# Mutating an antibody Fv against ribosomal protein uL22

The target is large ribosomal subunit protein uL22: MENKTAKAYLRYVRISPRKVQIVCDLIRGKDAGTAMAILMQTHKSASEPLQKLLKSAVANAENNFGMDPSKLVVSEVFATPGPILKRMMPRAQGRAYRINKRTSHVTLAVTEKA

The starting antibody Fv, numbered sequentially along each chain: VH: QVQLQESGPGLVKPSETLSLTCTVSGGSISSGFYYWGWIRQPPGKGLEWIGSIYGGRDTKYNPSLKSRVTISVDTSKNQFSLKMNSMTAADTAVYYCARESYNPTGKYVLEEDTFVGYWGQGTLVTVSS VL: QSALTQPPSVSGAPGQRVAISCTGSSANIGAGNDVHWYQQLPRTAPKLLIYGENNRPSGVPDRFSGSQSGTSASLVITGLQPEDEADYFCQSYDSSLSAQVFGTGTKVTVL

Folding the sequences together gives this model.
């Protein structure tokens, strides 16, 4: 009740859930500023999408709920499987080749501490 | 509460350089969550985005102005600045500094999709001899 | 020559509904970029009114709502109040101009 929470979502991220979850684990429980600093120095494919997601959650917290961004903590962050994207890769000899691309849905919540 | 305040000269001679500073209070310019930008409004007219800076060094400028605009940050003073060269009478306007937020609700995730959450009070800059 | 065009003015009596259109192109609203709206009271700086098509920031009355479809957006004010007399601007990102673009502005007059 006294802790306010704001969420943000990314859908259809073209990175596997396992790869996203590894980066999620780095920022879970951190204050928002520390989480952003970690993401900006982390050189993994999921880092940039999670930076966007964190910015989104902070923007929601501040603009929709009137929260103080300096008091926000990443209270929840996780990836779930999205659709598998099926593609046909053309080959020089006329043979097509199927490629499966995993996607993720990513949720991030920030909570205002008193 | 975050507040933005423009400072600088109200009068600039033609061909000279405008230099404006925005002082940020109630929040840190180095937080990493925001773009810091400049927007102008000629008297009685609409708004024109000039440019923004993110992370203290990643600048984006309106291409129509890019050749004569520089935006920079001074984190030690919690300030960011606009320099605009070769001023003309057409550049007479109210200049606003701005804190921009990434749009969290877009159908597609676009880092260029920002909105202005906080505006400075505005400072009139007149270009006249 | 603005990439986002608005009617110069609209008017309504107190309590009435007014709508402000914002017409763009395939390079901005039509590319799926959201529209943001600002209210500018006389002799003041603009203030954020709607972001992300239809999200109201904390403190903005629920009589303000937004929508967008195709290459156009609309701001609707229901239950028009005298304090709503102001200029209103839409904004979106334009990928062909590589710039944030603002609409031409609409003055709302309360009769």
């Amino acid at each position: 009740m006294e802790n306010k929470t704001a969420k943000a979502y990314l859908r259809y991220v073209r990175i596997s859930p396992r790869k996203v979850q590894i980066v999620c684990d780095l920022i879970r429980g951190k204050d928002a500023g520390t989480a952003m600093a970690i993401l900006m120095q982390t050189h993994k494919s999921a880092s940039e999408p999670l930076q966007k997601l964190l910015k989104s959650a902070v923007a929601n917290a501040e603009n929709n709920f009137g929260m103080d961004p300096s008091k926000l903590v990443v209270s929840e962050v996780f990836a779930t499987p999205g659709p598998i994207l099926k593609r046909m890769m053309p080959r020089a000899q006329g043979r097509a080749y199927r490629i499966n691309k995993r996607t993720s849905h990513v949720t991030l919540a920030v909570t205002e501490k008193a | 509460q975050v507040q933005l305040q423009e400072s600088g000269p109200g009068l600039v001679k033609p061909s000279e350089t405008l230099s404006l500073t925005c002082t940020v209070s109630g929040g840190s310019i180095s937080s990493g969550f925001y773009y810091w930008g400049w927007i102008r409004q000629p008297p009685g007219k609409g708004l024109e985005w000039i440019g923004s800076i993110y992370g203290g060094r990643d600048t984006k400028y309106n291409p129509s102005l890019k050749s004569r605009v520089t935006i920079s940050v001074d984190t030690s003073k919690n300030q960011f600045s606009l320099k605009m060269n070769s001023m003309t009478a057409a550049d007479t306007a109210v200049y606003y500094c701005a804190r921009e937020s990434y749009n969290p609700t877009g159908k597609y995730v676009l880092e260029e999709d920002t909105f202005v959450g906080y505006w400075g009070q505005g400072t009139l800059v007149t270009v006249s001899s | 020559q603005s990439a986002l065009t608005q009617p110069p003015s609209v008017s309504g009596a107190p309590g009435q509904r007014v709508a402000i259109s914002c017409t763009g192109s395939s390079a901005n609203i039509g590319a799926g970029n959201d529209v943001h709206w600002y209210q500018q009271l006389p002799r003041t700086a603009p203030k954020l009114l709607i972001y992300g098509e239809n999200n109201r920031p904390s403190g903005v009355p629920d009589r303000f709502s937004g929508s967008q479809s195709g290459t156009s957006a609309s701001l609707v004010i229901t239950g028009l109040q005298p304090e709503d007399e102001a200029d209103y601007f839409c904004q979106s990102y334009d990928s062909s101009l590589s710039a944030q673009v603002f609409g031409t502005g609409t003055k709302v007059t309360v009769l």

All structures and binding outcomes here come from computer prediction, not from measurement.

## Round 1: heavy-chain tyrosine 34 to leucine

In this binder, changing heavy-chain tyrosine 34 to leucine is predicted to reduce binding sharply. Tyr34 sits in CDR-H1 and hydrogen bonds to Glu62 on a target helix. Leucine is shorter and has no polar group to offer a carboxylate, so losing that bond is a plausible cause. The model cannot place the mutant on the target with confidence, and the starting sequence remains the best design so far.

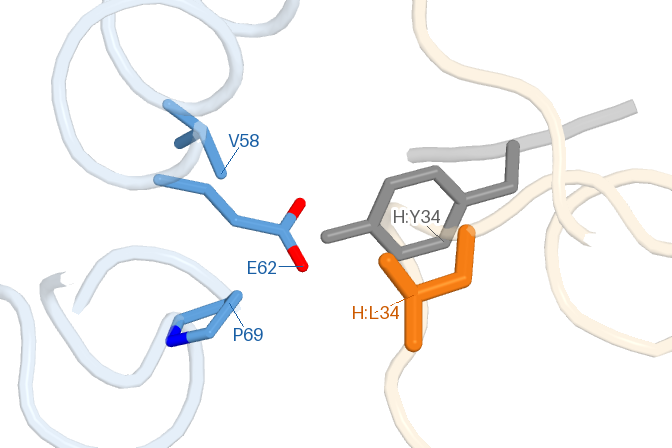
Heavy-chain tyrosine 34 to leucine, with the old side chain in gray, the new one in orange, and target Val58, Glu62 and Pro69 in blue. The close-ups each come from a single predicted structure, whose polar contacts are dashed; some don't hold up in repeat predictions, and the text doesn't count them.

## Round 2: heavy-chain glycine 106 to alanine

Mutating heavy-chain glycine 106 to alanine leaves predicted affinity about where it was. Neither residue makes a lasting contact with the target from this spot in CDR-H3. The loop seems to have room for a methyl group but gains nothing from it, and the glycine stays.

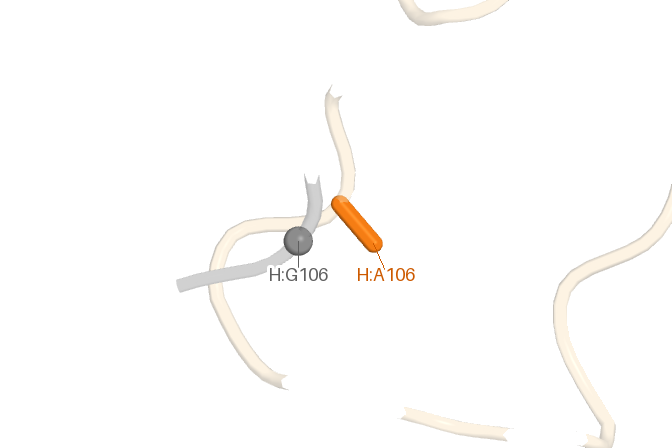
Heavy-chain glycine 106 to alanine, with no target residue near enough to draw.

## Round 3: heavy-chain glutamate 111 to histidine

With heavy-chain glutamate 111 changed to histidine, modelled engagement of the target is essentially unchanged. Glu111, in CDR-H3, rests against target Lys52 but also lies near target Glu48, a like charge. Histidine removes that repulsion, yet it only grazes Lys52, and heavy-chain Val109 loses its own contact with the lysine. The benefit and the cost may simply cancel. The mutation is not kept.

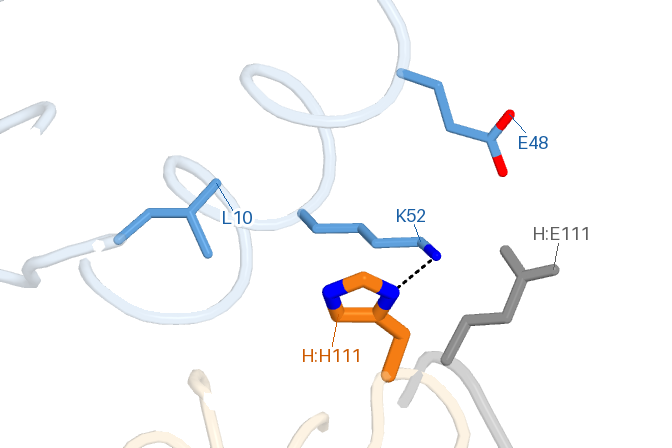
Heavy-chain glutamate 111 to histidine, beside target Leu10, Glu48 and Lys52.

## Round 4: heavy-chain aspartate 113 to threonine

After heavy-chain aspartate 113 becomes threonine, the binder is expected to hold the target much more tightly. The contacts do not explain why. This CDR-H3 position has no steady contact with the target before or after, and some nearby packing even disappears: heavy-chain Tyr102 leaves target Ser56, and heavy-chain Pro104 leaves target Ala59 and Asn60.

Trading a negative charge for a neutral, branched side chain could change how the long loop settles, though that is only an inference. The Thr113 variant becomes the best design so far.

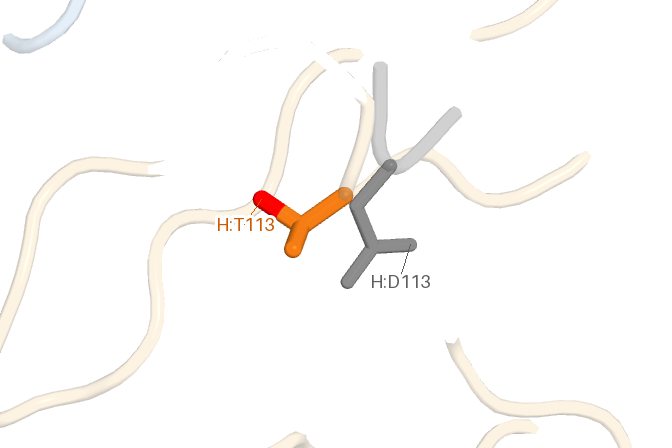
Heavy-chain aspartate 113 to threonine, with no target residue within drawing range.

## Round 5: light-chain tyrosine 51 to isoleucine

Against the best design so far, the variant with light-chain tyrosine 51 changed to isoleucine is predicted to be a far weaker binder. Although Tyr51 is a framework residue, it hydrogen bonds to target Asn60 and Asn64 and lies against Asn63 and Asn64.

Tyrosine suits this asparagine-rich stretch of helix, offering a flat ring for the amides to rest on and a hydroxyl to pair with them. Isoleucine has neither, which may be why no reliable complex emerges. Tyr51 is retained.

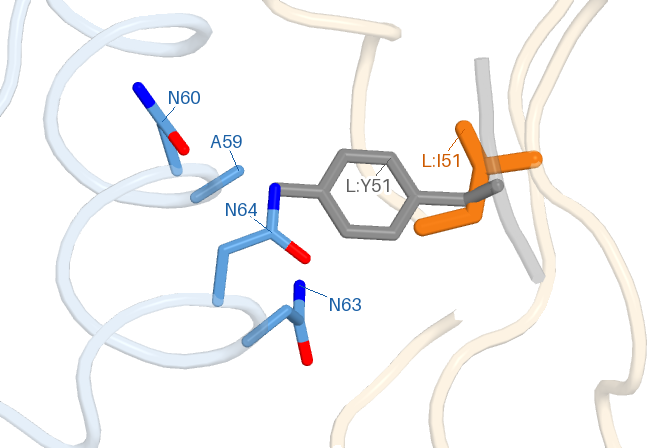
Light-chain tyrosine 51 to isoleucine, with target Ala59, Asn60, Asn63 and Asn64.

## Round 6: heavy-chain tyrosine 54 to methionine

In silico, heavy-chain tyrosine 54 to methionine looks like a major downgrade. From CDR-H2, Tyr54 packs against target Met40 and Lys55 and also hydrogen bonds to that lysine. Methionine keeps only the packing against Lys55. Heavy-chain Tyr35 loses its hydrogen bond to Lys55 as well, while heavy-chain Leu110 picks up a contact with target Lys52.

A lysine has a greasy stem and a charged tip, and tyrosine can satisfy both. Methionine appears to serve only the stem, and the mutation is dropped.

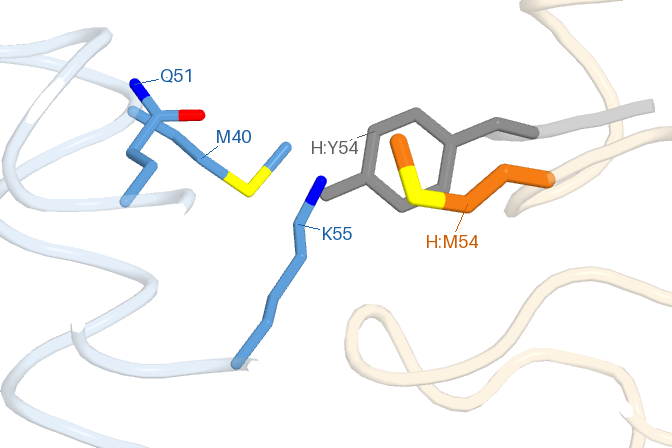
Heavy-chain tyrosine 54 to methionine, near target Met40, Gln51 and Lys55.

## Round 7: heavy-chain tyrosine 34 to glutamine

Changing heavy-chain tyrosine 34 to glutamine greatly reduces this binder's computed binding. Unlike leucine, glutamine could in principle donate a hydrogen bond to target Glu62, as the tyrosine does. Even so, the model finds no convincing placement for the variant. Polarity alone seems insufficient, and the position may need the reach and rigidity of the tyrosine ring. Tyr34 stays.

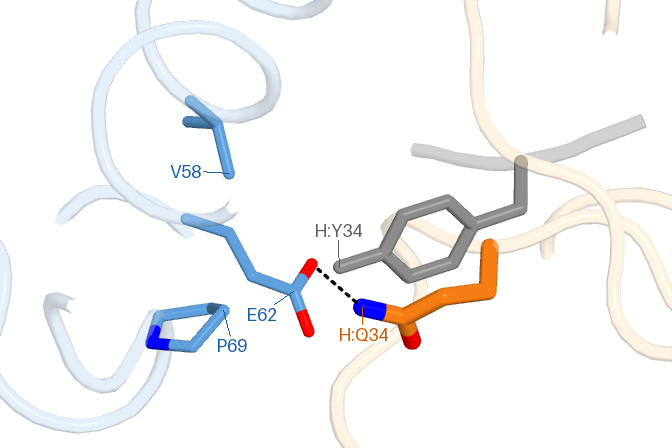
Heavy-chain tyrosine 34 to glutamine, with target Val58, Glu62 and Pro69.

## Round 8: heavy-chain tyrosine 34 to histidine and valine 109 to methionine

Together, heavy-chain tyrosine 34 to histidine and valine 109 to methionine weaken predicted affinity severely. Before the change, Tyr34 bonds to target Glu62, and Val109 in CDR-H3 nestles against target Leu10 and Lys52. Afterward, the complex is too uncertain to read contacts from.

Histidine is aromatic and polar but shorter than tyrosine, so the result fits the idea that reach matters at position 34. The longer methionine could also contribute, and this round cannot separate the two. Neither is carried forward.

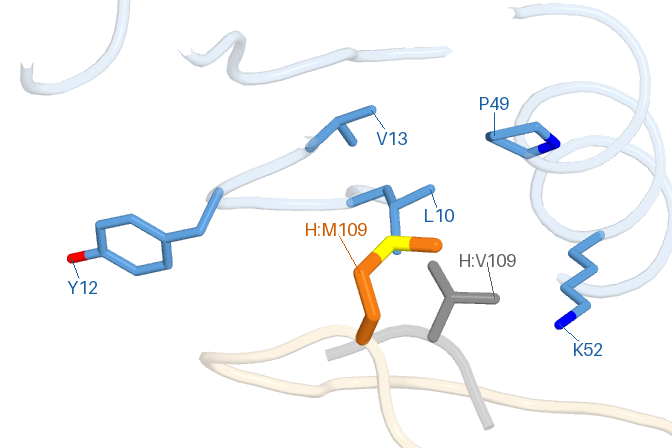
Heavy-chain valine 109 to methionine, with target Leu10, Tyr12, Val13, Pro49 and Lys52.

## Round 9: heavy-chain tyrosine 35 to valine and light-chain serine 58 to aspartate

Modelled engagement falls steeply when heavy-chain tyrosine 35 becomes valine and light-chain serine 58 becomes aspartate. Tyr35, in CDR-H1, hydrogen bonds to target Lys55, which a valine side chain cannot do. Ser58, in CDR-L2, forms a backbone-to-backbone hydrogen bond with target Asn63. Aspartate could keep such a bond, but it adds bulk and charge close to the target.

The double mutant has no trustworthy pose, and either change could be responsible. Both are discarded.

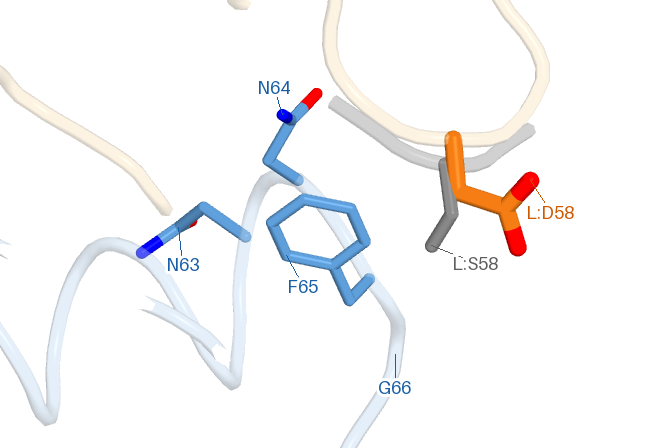
Light-chain serine 58 to aspartate, beside target Asn63, Asn64, Phe65 and Gly66.

## Round 10: heavy-chain tyrosine 102 to tryptophan

With heavy-chain tyrosine 102 mutated to tryptophan, the binder is expected to grip less tightly than the best design so far. Tyr102, in CDR-H3, lies against target Lys52 and Lys55. Tryptophan preserves that packing and adds a hydrogen bond to the backbone of Lys52, while heavy-chain Asn103 gains one to target Ser56.

However, the bond from heavy-chain Tyr35 to Lys55 disappears. The larger ring may disturb the arrangement around that lysine, at a cost the new bonds do not repay. Tyr102 remains.

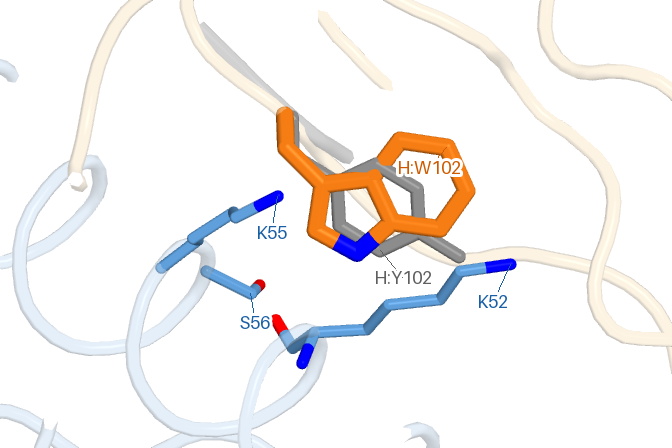
Heavy-chain tyrosine 102 to tryptophan, against target Lys52, Lys55 and Ser56.

## Round 11: heavy-chain phenylalanine 33 to leucine and tyrosine 102 to leucine

The variant combining heavy-chain phenylalanine 33 to leucine with tyrosine 102 to leucine is predicted to bind more weakly than the best design so far. Phe33, in CDR-H1, covers a largely hydrophobic helical patch formed by target Ala32, Gly33, Met36, Leu54, Lys55 and Val58. The smaller leucine reaches only Met36, Leu54 and Val58.

Leu102 still meets target Lys52 and Lys55, and light-chain Tyr51 gains a hydrogen bond to the backbone of target Asn64. Thinner coverage at position 33 is a tempting explanation, but neither mutation is tested alone. Both aromatic residues stay.

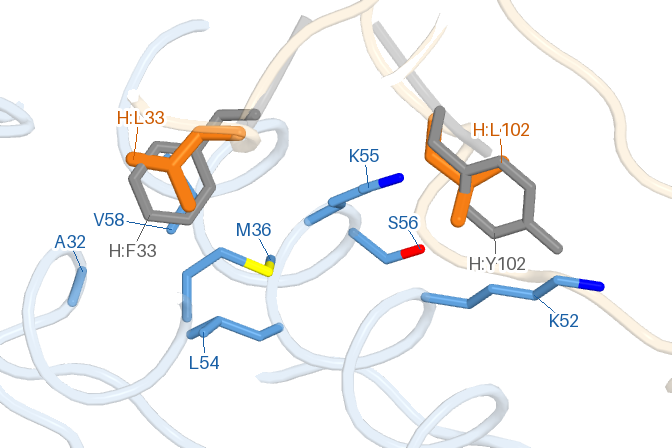
Heavy-chain phenylalanine 33 and tyrosine 102, each to leucine, with target Ala32, Met36, Lys52, Leu54, Lys55, Ser56 and Val58.

## Round 12: heavy-chain valine 109 to proline

In the computed comparison, heavy-chain valine 109 to proline looks like a major upgrade. The proline gives up the valine's contacts with target Leu10 and Lys52 and makes no stable ones of its own. Its neighbors step in: heavy-chain Tyr108 now packs against target Val13 on a strand and Arg14 in the adjoining loop, and heavy-chain Leu110 against target Lys52.

Proline restricts the backbone, so it may hold CDR-H3 in a shape that presents these larger side chains to the target. Pro109 joins Thr113 in the best design so far.

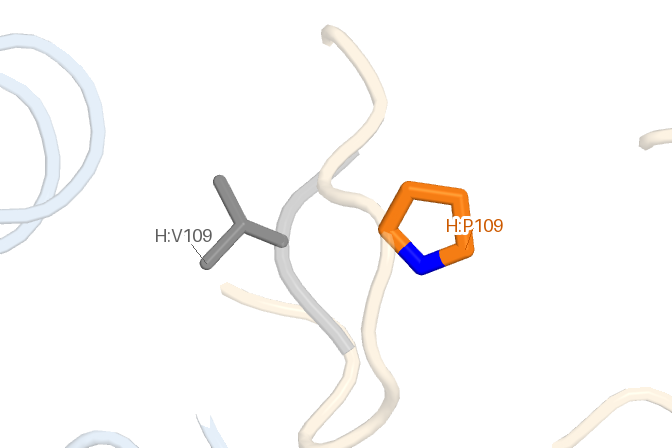
Heavy-chain valine 109 to proline, with the old binder overlaid on the new pose and no target residue close enough to draw.

## Round 13: heavy-chain glycine 32 to proline and light-chain arginine 56 to tyrosine

Changing heavy-chain glycine 32 to proline and light-chain arginine 56 to tyrosine boosts predicted binding. Gly32, in CDR-H1, only brushes target Met36, Met40 and Lys55, whereas the proline's nonpolar ring settles against both methionines. In CDR-L2, Tyr56 skims target Asn64 just as the arginine does, and neighboring light-chain Asn55 gains a hydrogen bond to that residue.

Better hydrophobic packing and the new bond could each help, so the credit belongs to the pair. Both enter the best design so far.

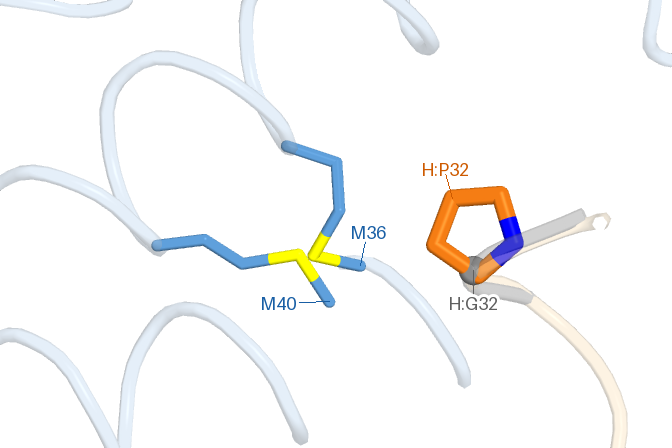
Heavy-chain glycine 32 to proline, next to target Met36 and Met40.

## Round 14: heavy-chain glycine 117 to glutamate

Mutating heavy-chain glycine 117 to glutamate weakens modelled affinity drastically. Neither residue is in steady contact with the target from this position at the base of CDR-H3. Yet heavy-chain Leu110 comes away from target Pro49, and heavy-chain Phe115 from target Asn63. A charged side chain where there was none may distort the loop from its root. The glycine is kept.

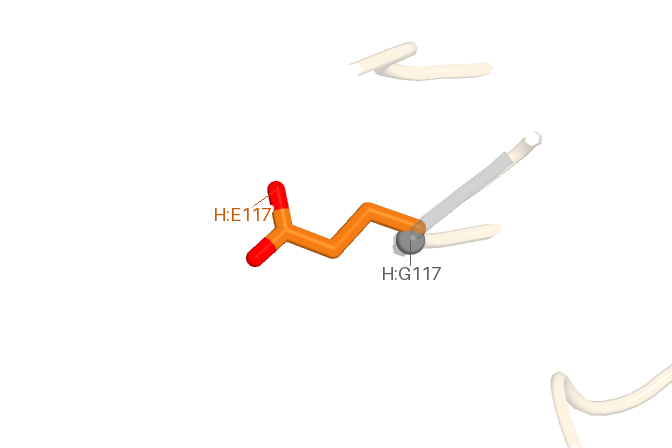
Heavy-chain glycine 117 to glutamate, with the old binder superposed on the new pose and no target residue near enough to show.

## The resulting design

The best design overall comes from round 13. It carries heavy-chain Pro32, Pro109 and Thr113 and light-chain Tyr56. Its interface is modelled with confidence, and it is predicted to bind far better than the starting antibody.

Its sequence is: VH: QVQLQESGPGLVKPSETLSLTCTVSGGSISSPFYYWGWIRQPPGKGLEWIGSIYGGRDTKYNPSLKSRVTISVDTSKNQFSLKMNSMTAADTAVYYCARESYNPTGKYPLEETTFVGYWGQGTLVTVSS VL: QSALTQPPSVSGAPGQRVAISCTGSSANIGAGNDVHWYQQLPRTAPKLLIYGENNYPSGVPDRFSGSQSGTSASLVITGLQPEDEADYFCQSYDSSLSAQVFGTGTKVTVL

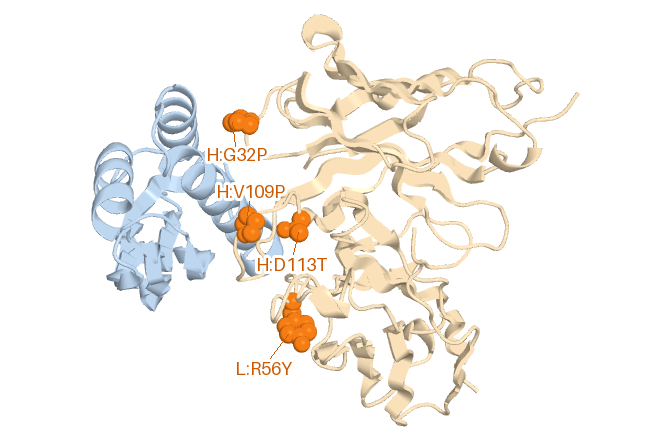
The final complex, with the target in pale blue, the binder in pale orange, and side chains that differ from the start as orange spheres.

## What uL22 wants from a binder

The predictions favor tyrosines along the target helix that runs from Lys52 to Asn64. Heavy-chain Tyr35, Tyr54 and Tyr102 surround target Lys55. Heavy-chain Tyr34 bonds to target Glu62, which also forms a salt bridge with heavy-chain Arg99. Light-chain Tyr51 meets the target's asparagines, supported by light-chain Asn55 and the backbone of Ser58.

The patch around target Met36 and Met40 appears to suit nonpolar rings, here heavy-chain Phe33 and Pro32. In CDR-H3, the models favor threonine at 113, proline at 109 and glycine at 117, all apparently acting indirectly. The resulting loop places Tyr108 on target Tyr12, Val13 and Arg14, Leu110 on target Leu10, Pro49 and Lys52, and Phe115 on target Ala59 and Asn63, while heavy-chain Glu112 forms a salt bridge with target Lys52.

The predictions argue against shrinking the interface tyrosines, enlarging heavy-chain Tyr102 to tryptophan, or putting glutamate at heavy-chain position 117. They also suggest judging a mutation by what happens to its neighbors, since a residue can gain a bond while the design loses ground, or give up its contacts while the design improves.